# Reading a Nanobody Interface on a RelE-Family Toxin

## The target and its site

The target is a toxin of the RelE/StbE family, from a type II toxin-antitoxin system of the Terrabacteria group. Toxins of this family are known for cutting messenger RNA. The sequence may be one domain of a longer protein.

Target sequence: MPSYRSFVFTDTFLDSYTSRDFSAADRARFKRALRLLDEDERHPSLRLHQLQGPLAGVWSVSASDVLRITFERLDGGRKLLGVCSRHYDR

The binder is a nanobody, a single antibody domain that reaches its target mainly through three loops, CDR1, CDR2 and CDR3. Residues are numbered straight along each chain as shown, not by an antibody scheme.

Starting binder sequence: DVQLQASGGGSVQAGGSLRLSCVASQNISGFKYMGWYRQVPGSQRERVALIFGEFIFTAGSVEGRFTISRDNAKNSIYLQMNNLKPEDSAVYYCRASFRGSYWGQGTQVTVSS

All structures and outcomes here are computed predictions; nothing has been measured.

In the starting model, the binder sits on a greasy patch of the target edged with charge. Target F7 and F9 lie in a loop, while L14, Y17, T18 and L34 lie on helices. Around them are target D11, R5, R27 and R35. CDR2 supplies most of the grease: binder L50, F52, F55 and F57 all pack here. Binder R47 pairs with target D11, and binder E63 with target R5. Each trial below swaps residues in the current best design, called the baseline. Try to answer before reading the result.

## CDR1 and the greasy face of CDR2

Trial 1 makes two swaps, Y33N and G53Y. Binder Y33 packs on target L14 and T18, while G53 only brushes K31. True or false: with Y33N and G53Y, the binder no longer binds the target as well as the baseline.

Result: True; it is predicted to bind less well, and the baseline stays. The model finds no placement it can trust, so there are no new contacts to read. Asparagine is smaller and more polar than tyrosine, which probably suits L14 less.

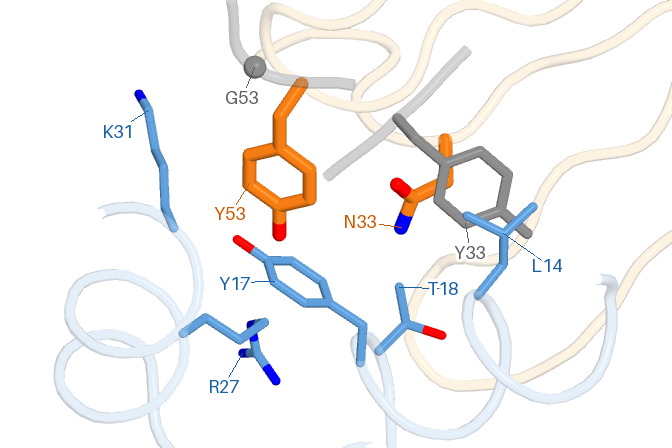
Y33N and G53Y near target L14, Y17, T18, R27 and K31, with the old side chains gray, the new ones orange and the target's residues blue. Each close-up shows one of several predicted models, with close polar atoms joined by dashes; the text goes by what most predictions agree on, which may be fewer bonds.

Trial 2 combines K32R, F52L and F57I. Binder K32 packs on target T18 and R27, with its positive charge close to R27's. F52 packs on F9, F13, L14, Y17 and L34, and F57 on V8 and F9. Is this trio likely to strengthen binding?

Result: No, it probably weakens it, so the baseline is unchanged. The predicted pose is too uncertain to yield contacts. Two aromatic rings are lost from a patch rich in aromatics, which may contribute.

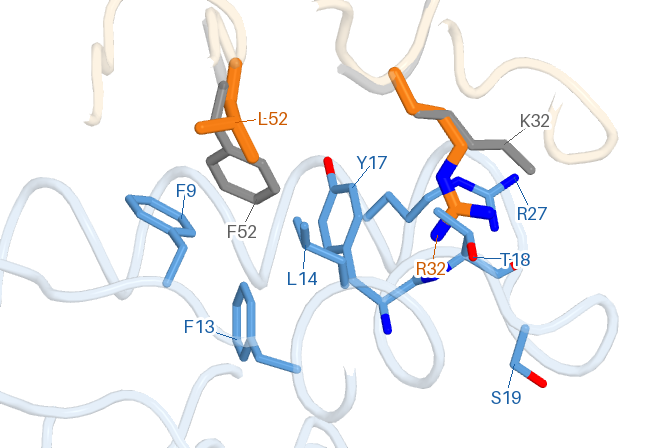
F52L and K32R laid onto the earlier design's pose, near target F9, F13, L14, Y17, T18, S19 and R27.

Trial 3 pairs Y33M with F55Q. Y33 packs on target L14 and T18; F55 packs on F7, F9, L34, R35 and D38. True or false: the Y33M, F55Q variant would outperform the baseline in binding the target.

Result: False; the prediction is that it underperforms, and neither swap is kept. No reliable new contacts emerge. Glutamine's polar side chain is probably a poor replacement for a ring resting on F7, F9 and L34.

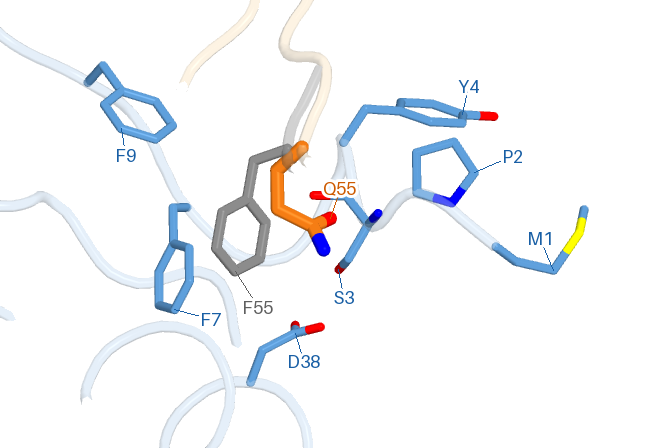
F55Q laid onto the earlier design's pose, near target M1, P2, S3, Y4, F7, F9 and D38.

## CDR2 with the first CDR3 positions

Trial 4 makes four swaps: F55L, I56M, F57Y and S97D. F55 and F57 pack on the target's phenylalanine loop, as before. I56 lightly touches target P2, S3 and Y4, and S97 in CDR3 grazes T18. True or false: with these four, the binder no longer binds as well as the baseline.

Result: True; weaker binding is predicted, and the baseline holds. The model commits to no pose. One possible factor is that D97 adds negative charge on a loop whose neighbor R95 lies near target D11 and D15.

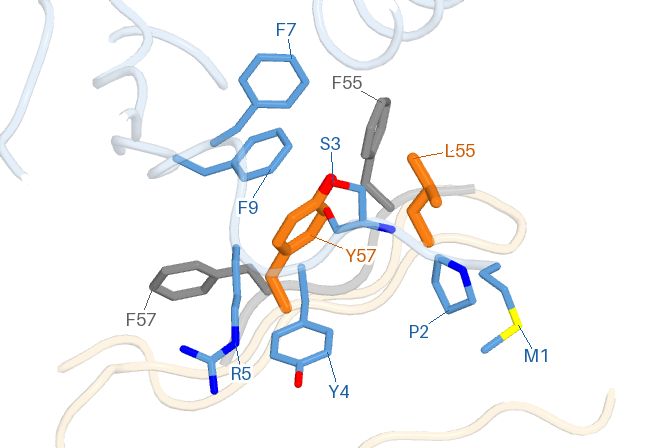
F55L and F57Y laid onto the earlier design's pose, near target M1, P2, S3, Y4, R5, F7 and F9.

Trial 5 brings F55W, F57M and R95G. F55 and F57 have the contacts already described, and R95 in CDR3 lightly touches target D11 and D15. Is this set likely to strengthen binding?

Result: No, it is predicted to weaken it, and the baseline remains. Again the new interface can't be read with confidence. R95G removes a positive charge near two acidic residues, a plausible part of the loss.

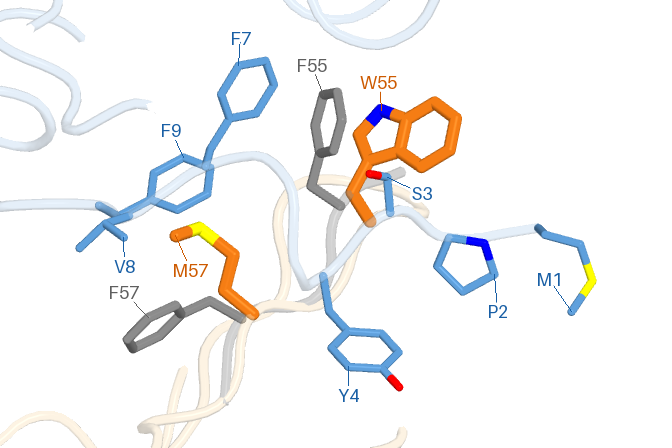
F55W and F57M laid onto the earlier design's pose, near target M1, P2, S3, Y4, F7, V8 and F9.

Trial 6 joins K32Y, F52W and F57V. K32 sits on target T18 and R27, F52 on the cluster around L14 and Y17, and F57 on V8 and F9. True or false: this variant would outperform the baseline.

Result: False; it is expected to underperform, so nothing carries forward. The pose is unresolved. K32Y does remove the like charge beside R27, yet that evidently does not rescue the set, and the contacts don't show why.

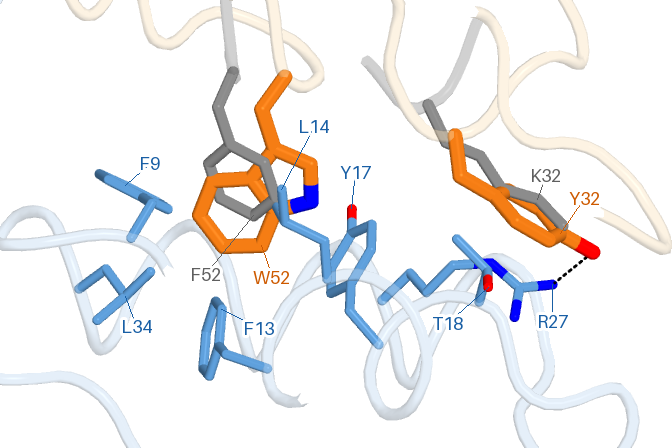
F52W and K32Y near target F9, F13, L14, Y17, T18, R27 and L34.

Trial 7 changes four CDR2 residues: L50R, F52L, F55M and F57Y. L50 packs on target F9 and L14, and the three phenylalanines cover the rest of the greasy patch. True or false: with these swaps, the binder no longer matches the baseline.

Result: True; it is predicted to bind less well, and the baseline stands. No dependable contacts appear. L50R places a charge where leucine met F9 and L14, which is probably unfavorable.

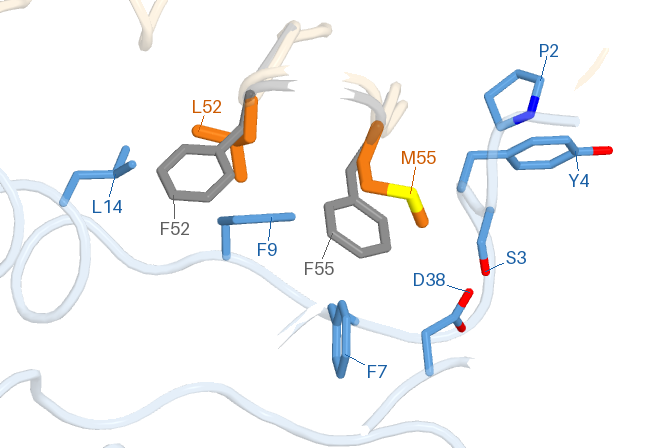
F55M and F52L laid onto the earlier design's pose, near target P2, S3, Y4, F7, F9, L14 and D38.

## Position 55 and the CDR3 loop

Trial 8 pairs F55I with S97R. F55 packs on target F7, F9, L34, R35 and D38, and S97 only grazes T18. Is this pair likely to strengthen binding?

Result: Yes, and by a large predicted margin; both swaps join the baseline. The modelled pose shifts. I55 now packs on target Y4, Y17 and K31, and R97 forms a salt bridge with D15. K32 moves away from R27, and its side chain hydrogen-bonds to T18 and to the backbone of D15. Opposite charges at R97 and D15 probably help, though the two swaps are never separated.

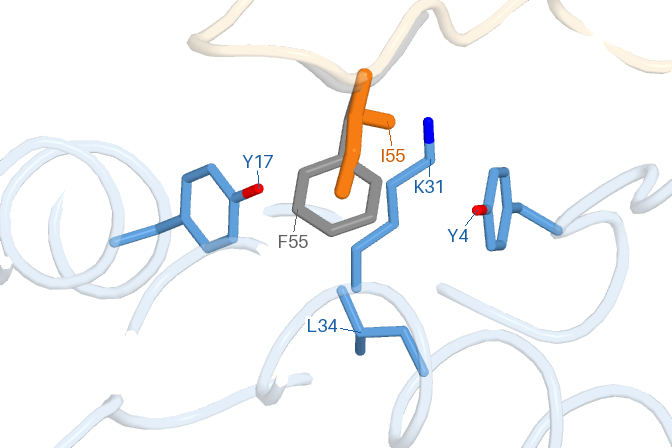
F55I near target Y4, Y17, K31 and L34, with the old binder laid onto the new pose.

Trial 9 tests F52Y with R97Y. In the new baseline, F52 packs on target F9, L14 and Y17, and R97 pairs with D15. True or false: this variant would outperform the baseline.

Result: False; it is predicted to fall far short, and the baseline keeps F52 and R97. The model offers no trustworthy pose. Tyrosine can't replace arginine's positive charge opposite D15, a likely cost.

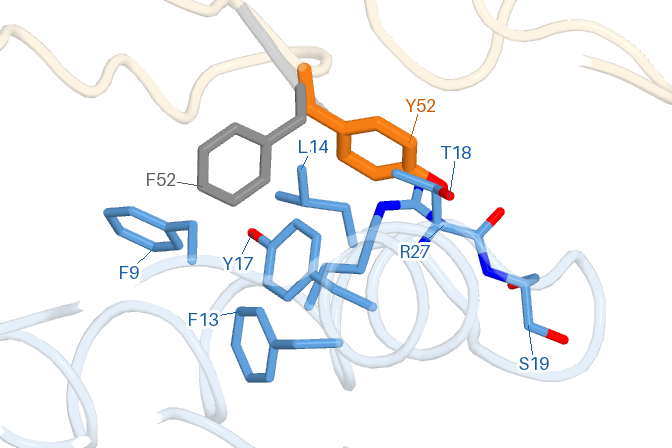
F52Y laid onto the earlier design's pose, near target F9, F13, L14, Y17, T18, S19 and R27.

Trial 10 makes G53Y and I55Y. G53 lightly touches target Y17 and T18, and I55 packs on Y4, Y17 and K31. True or false: with two tyrosines here, the binder no longer binds as well as the baseline.

Result: True; binding is predicted to be much weaker, and both swaps are dropped. The new contacts are unresolved. Two much larger side chains may be hard to fit side by side.

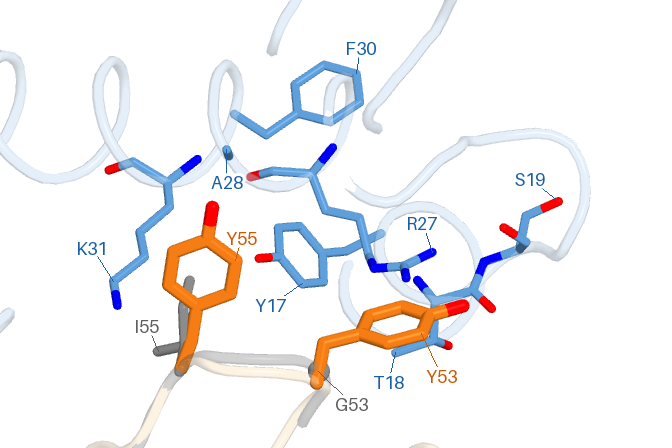
I55Y and G53Y laid onto the earlier design's pose, near target Y17, T18, S19, R27, A28, F30 and K31.

## The D15 and T18 contacts and their surroundings

Trial 11 combines K32R, G53P, I56T and F57Y. K32 bonds to T18 and the backbone of D15, G53 brushes Y17 and T18, I56 brushes Y4, and F57 packs on Y4 and F9. Is this combination likely to strengthen binding?

Result: No, it is predicted to weaken it greatly, and the baseline is untouched. With no confident model of the interface, the contacts cannot say which of the four is responsible.

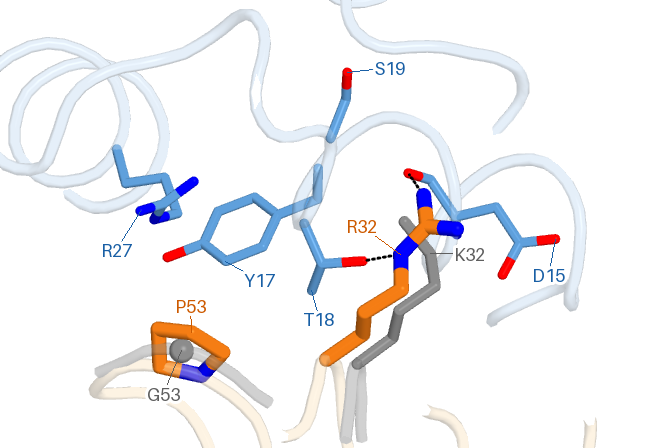
K32R and G53P near target D15, Y17, T18, S19 and R27.

Trial 12 pairs L50W with I55F. L50 packs on target F9 and L14, and I55 on Y4, Y17 and K31. True or false: this variant would outperform the baseline.

Result: False; a large predicted drop leaves the baseline in place. The pose is not settled. Both swaps keep the surface greasy but add bulk, so crowding is a possible cause.

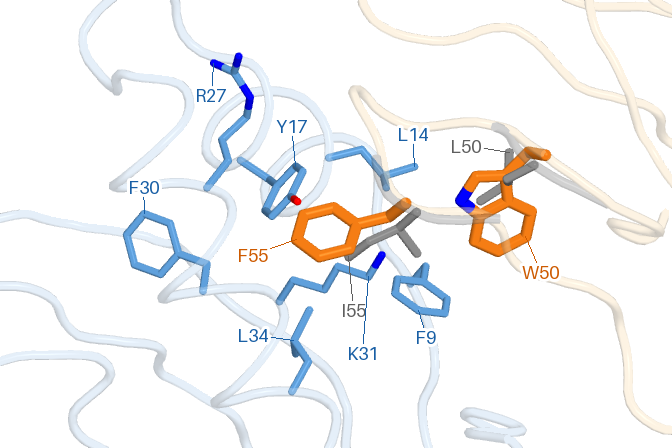
I55F and L50W laid onto the earlier design's pose, near target F9, L14, Y17, R27, F30, K31 and L34.

Trial 13 brings Y33F, L50M and R97K. Y33 hydrogen-bonds to target D11 and D15 and packs on L14; L50 packs on F9 and L14; R97 pairs with D15. True or false: with these close relatives, the binder no longer binds as well as the baseline.

Result: True; it is predicted to bind far less well, and no swap is kept. The model gives no clear pose. Phenylalanine lacks tyrosine's hydroxyl, so the side-chain bonds to D11 and D15 can't form, a likely part of the loss.

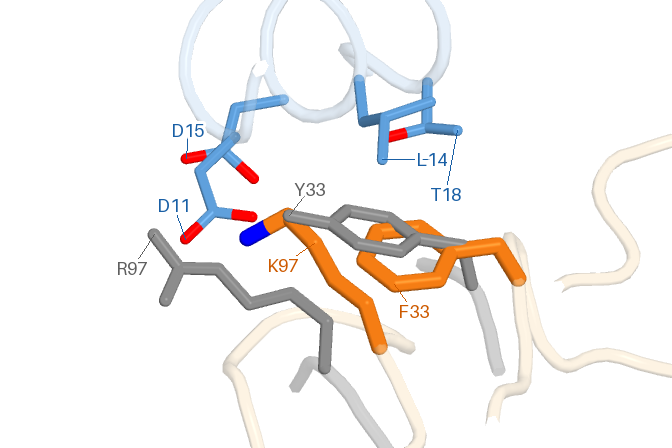
Y33F and R97K near target D11, L14, D15 and T18.

Trial 14 makes G53R, E54Q, F57I and R95Y. G53 brushes Y17 and T18, and F57 packs on Y4 and F9. E54 forms a salt bridge with target R27, and R95 forms one with D11. Is this set likely to strengthen binding?

Result: No, the prediction is a large loss, and the baseline stays. New contacts can't be read. E54Q and R95Y each remove a charge that has an opposite partner, which probably matters.

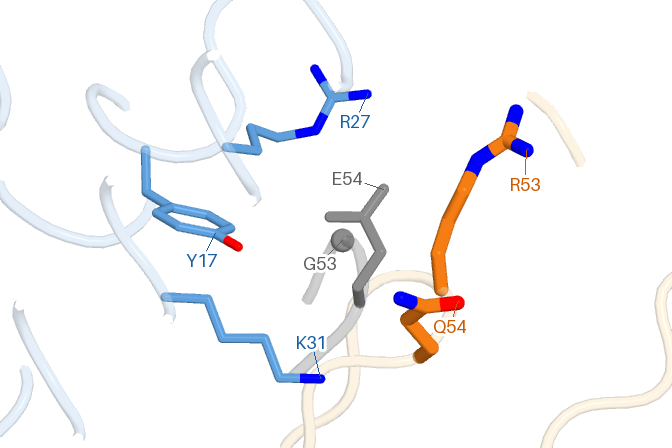
E54Q and G53R laid onto the earlier design's pose, near target Y17, R27 and K31.

## The CDR2 turn and its neighbors

Trial 15 joins G53P, F57W and F98Y. G53 only brushes target Y17 and T18, F57 packs on Y4 and F9, and F98 in CDR3 has no steady contact. True or false: this variant would outperform the baseline.

Result: True; it is predicted to bind better, and all three swaps carry forward. P53 packs on Y17, T18 and R27, and its backbone hydrogen-bonds to Y17. W57 keeps Y4 and F9, while Y98 still touches nothing steadily. R47 loses its bond to the backbone of F9. The fuller contact at P53 may explain the gain, but the swaps came together.

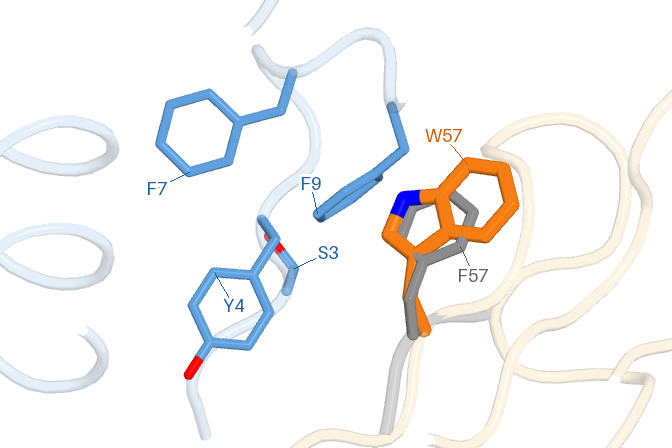
F57W near target S3, Y4, F7 and F9.

Trial 16 tests F52K, P53V, E54D and I55Q. F52 packs on F9, L14 and Y17; P53 has the contacts just described; E54 packs on K31 and bonds to it through its backbone; I55 packs on Y4, Y17 and K31. True or false: with these swaps, the binder no longer binds as well as the baseline.

Result: True; far weaker binding is predicted, and the baseline stands. No firm pose emerges. F52K and I55Q put charge and polarity against greasy neighbors, a likely handicap.

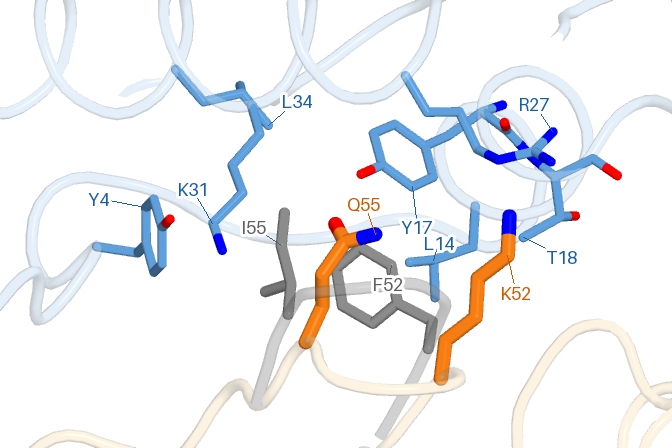
I55Q and F52K laid onto the earlier design's pose, near target Y4, L14, Y17, T18, R27, K31 and L34.

Trial 17 combines K32R, F52A, T58Y and S101I. K32 bonds to the backbone of D15 and packs on D15 and T18. F52 packs on F9, L14 and Y17. T58 and S101 have no steady contact. Is this combination likely to strengthen binding?

Result: Yes, it is predicted to bind better, and all four swaps join the baseline. R32 keeps the bond to D15's backbone and also bonds to T18. A52 barely reaches L14 and Y17, but I55 now packs on F9, and R47 regains its bond to F9's backbone. Y58 touches nothing steadily, and I101 only grazes D11. R32 keeps its positive charge near D15, which may help; no single swap can be credited.

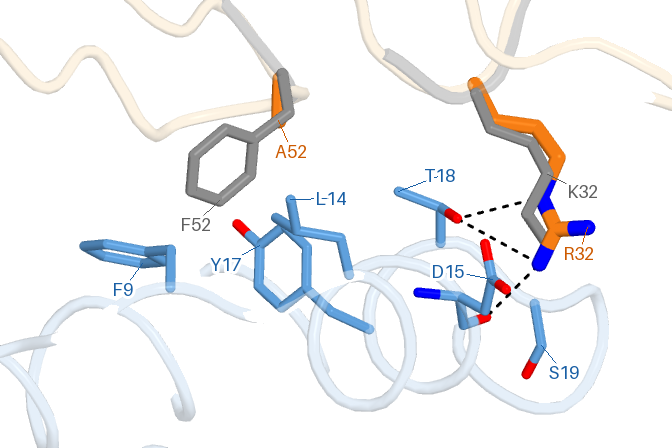
K32R and F52A near target F9, L14, D15, Y17, T18 and S19.

## CDR1 and the edges of CDR2

Trial 18 makes R32N, Y33W and W57V. R32 bonds to T18 and the backbone of D15, Y33 bonds to D11 and D15, and W57 packs on Y4 and F9. True or false: this variant would outperform the baseline.

Result: False; it is predicted to do far worse, and the baseline is kept. This time the contacts are readable. N32 keeps T18 but loses D15, W33 keeps its bond to D15 but not to D11, and V57 loses Y4. E63 also loses its salt bridge with R5. Smaller side chains at 32 and 57 probably reach less of the target.

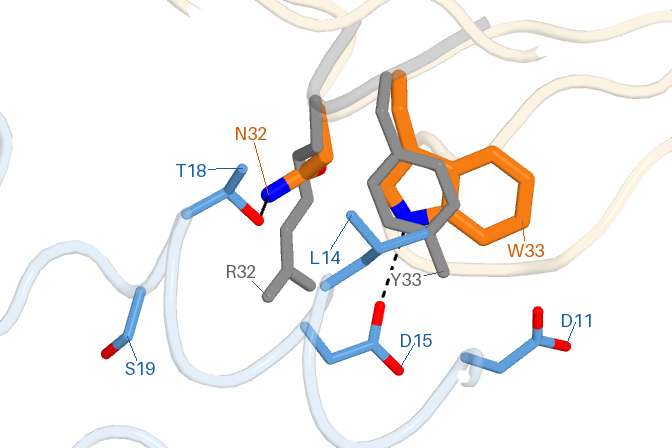
Y33W and R32N near target D11, L14, D15, T18 and S19.

Trial 19 pairs L50F with I56P. L50 packs on target F9 and L14, and I56 only brushes Y4. True or false: with these two, the binder no longer binds as well as the baseline.

Result: True; a large predicted loss, so neither is adopted. Yet F50 still packs on F9 and L14, and P56 brushes M1 and Y4. R47 loses its bond to F9's backbone, but the same loss accompanies the gain in trial 15. The contacts don't explain the size of the drop.

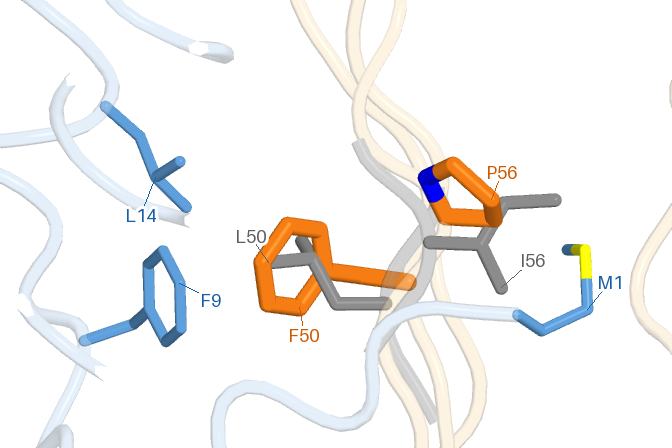
L50F and I56P near target M1, F9 and L14.

## The final design and what this target wants

The best design is the one from trial 17, predicted to bind far better than the start. It carries K32R, F52A, G53P, F55I, F57W, T58Y, S97R, F98Y and S101I.

Final binder sequence: DVQLQASGGGSVQAGGSLRLSCVASQNISGFRYMGWYRQVPGSQRERVALIAPEIIWYAGSVEGRFTISRDNAKNSIYLQMNNLKPEDSAVYYCRARYRGIYWGQGTQVTVSS

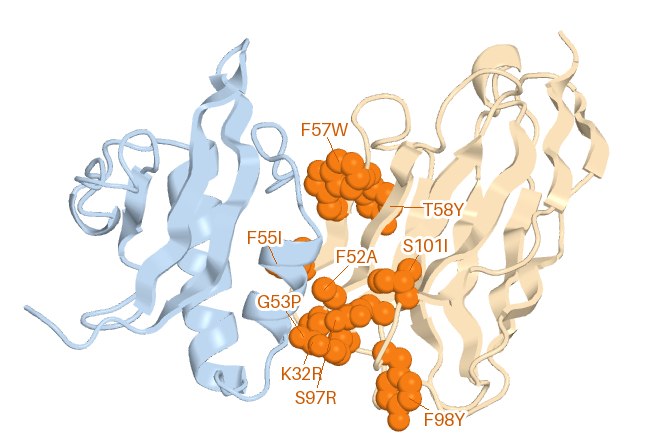
The whole final complex, with the target pale blue, the binder pale orange and the side chains that differ from the start as orange spheres.

The predictions favor positive charge facing the target's acidic D11 and D15. Arginine at 95 and 97 fills that role; glycine or tyrosine at 95, and aspartate, tyrosine or lysine at 97, appear only in losing sets. Arginine at 32 belongs to the best design but also to two losing sets, so its value depends on its company or remains unproven. Y33 looks worth keeping: asparagine, methionine, phenylalanine and tryptophan all come with losses.

Against target Y4, F9, L14 and Y17, the predictions favor fitted grease over sheer bulk. Leucine at 50 outlasts arginine, tryptophan, methionine and phenylalanine. Isoleucine at 55 outlasts larger aromatics and polar glutamine. Tryptophan suits 57, where smaller greasy residues and tyrosine fare poorly in their sets. Position 52 tolerates alanine in the best design, so a large side chain there is not essential.

At 53, proline accompanies one gain and one loss, while tyrosine, arginine and valine accompany only losses. Glutamate at 54, near target K31, is best left alone. R47 and E63, which pair with target D11 and R5, are never varied, so their importance is only inferred. The roles of Y58, Y98 and I101 stay unclear.

Above all, avoid polar or charged swaps in the greasy patch and the loss of charges that have partners. Because every trial combines swaps, these are leanings for each position, not proofs.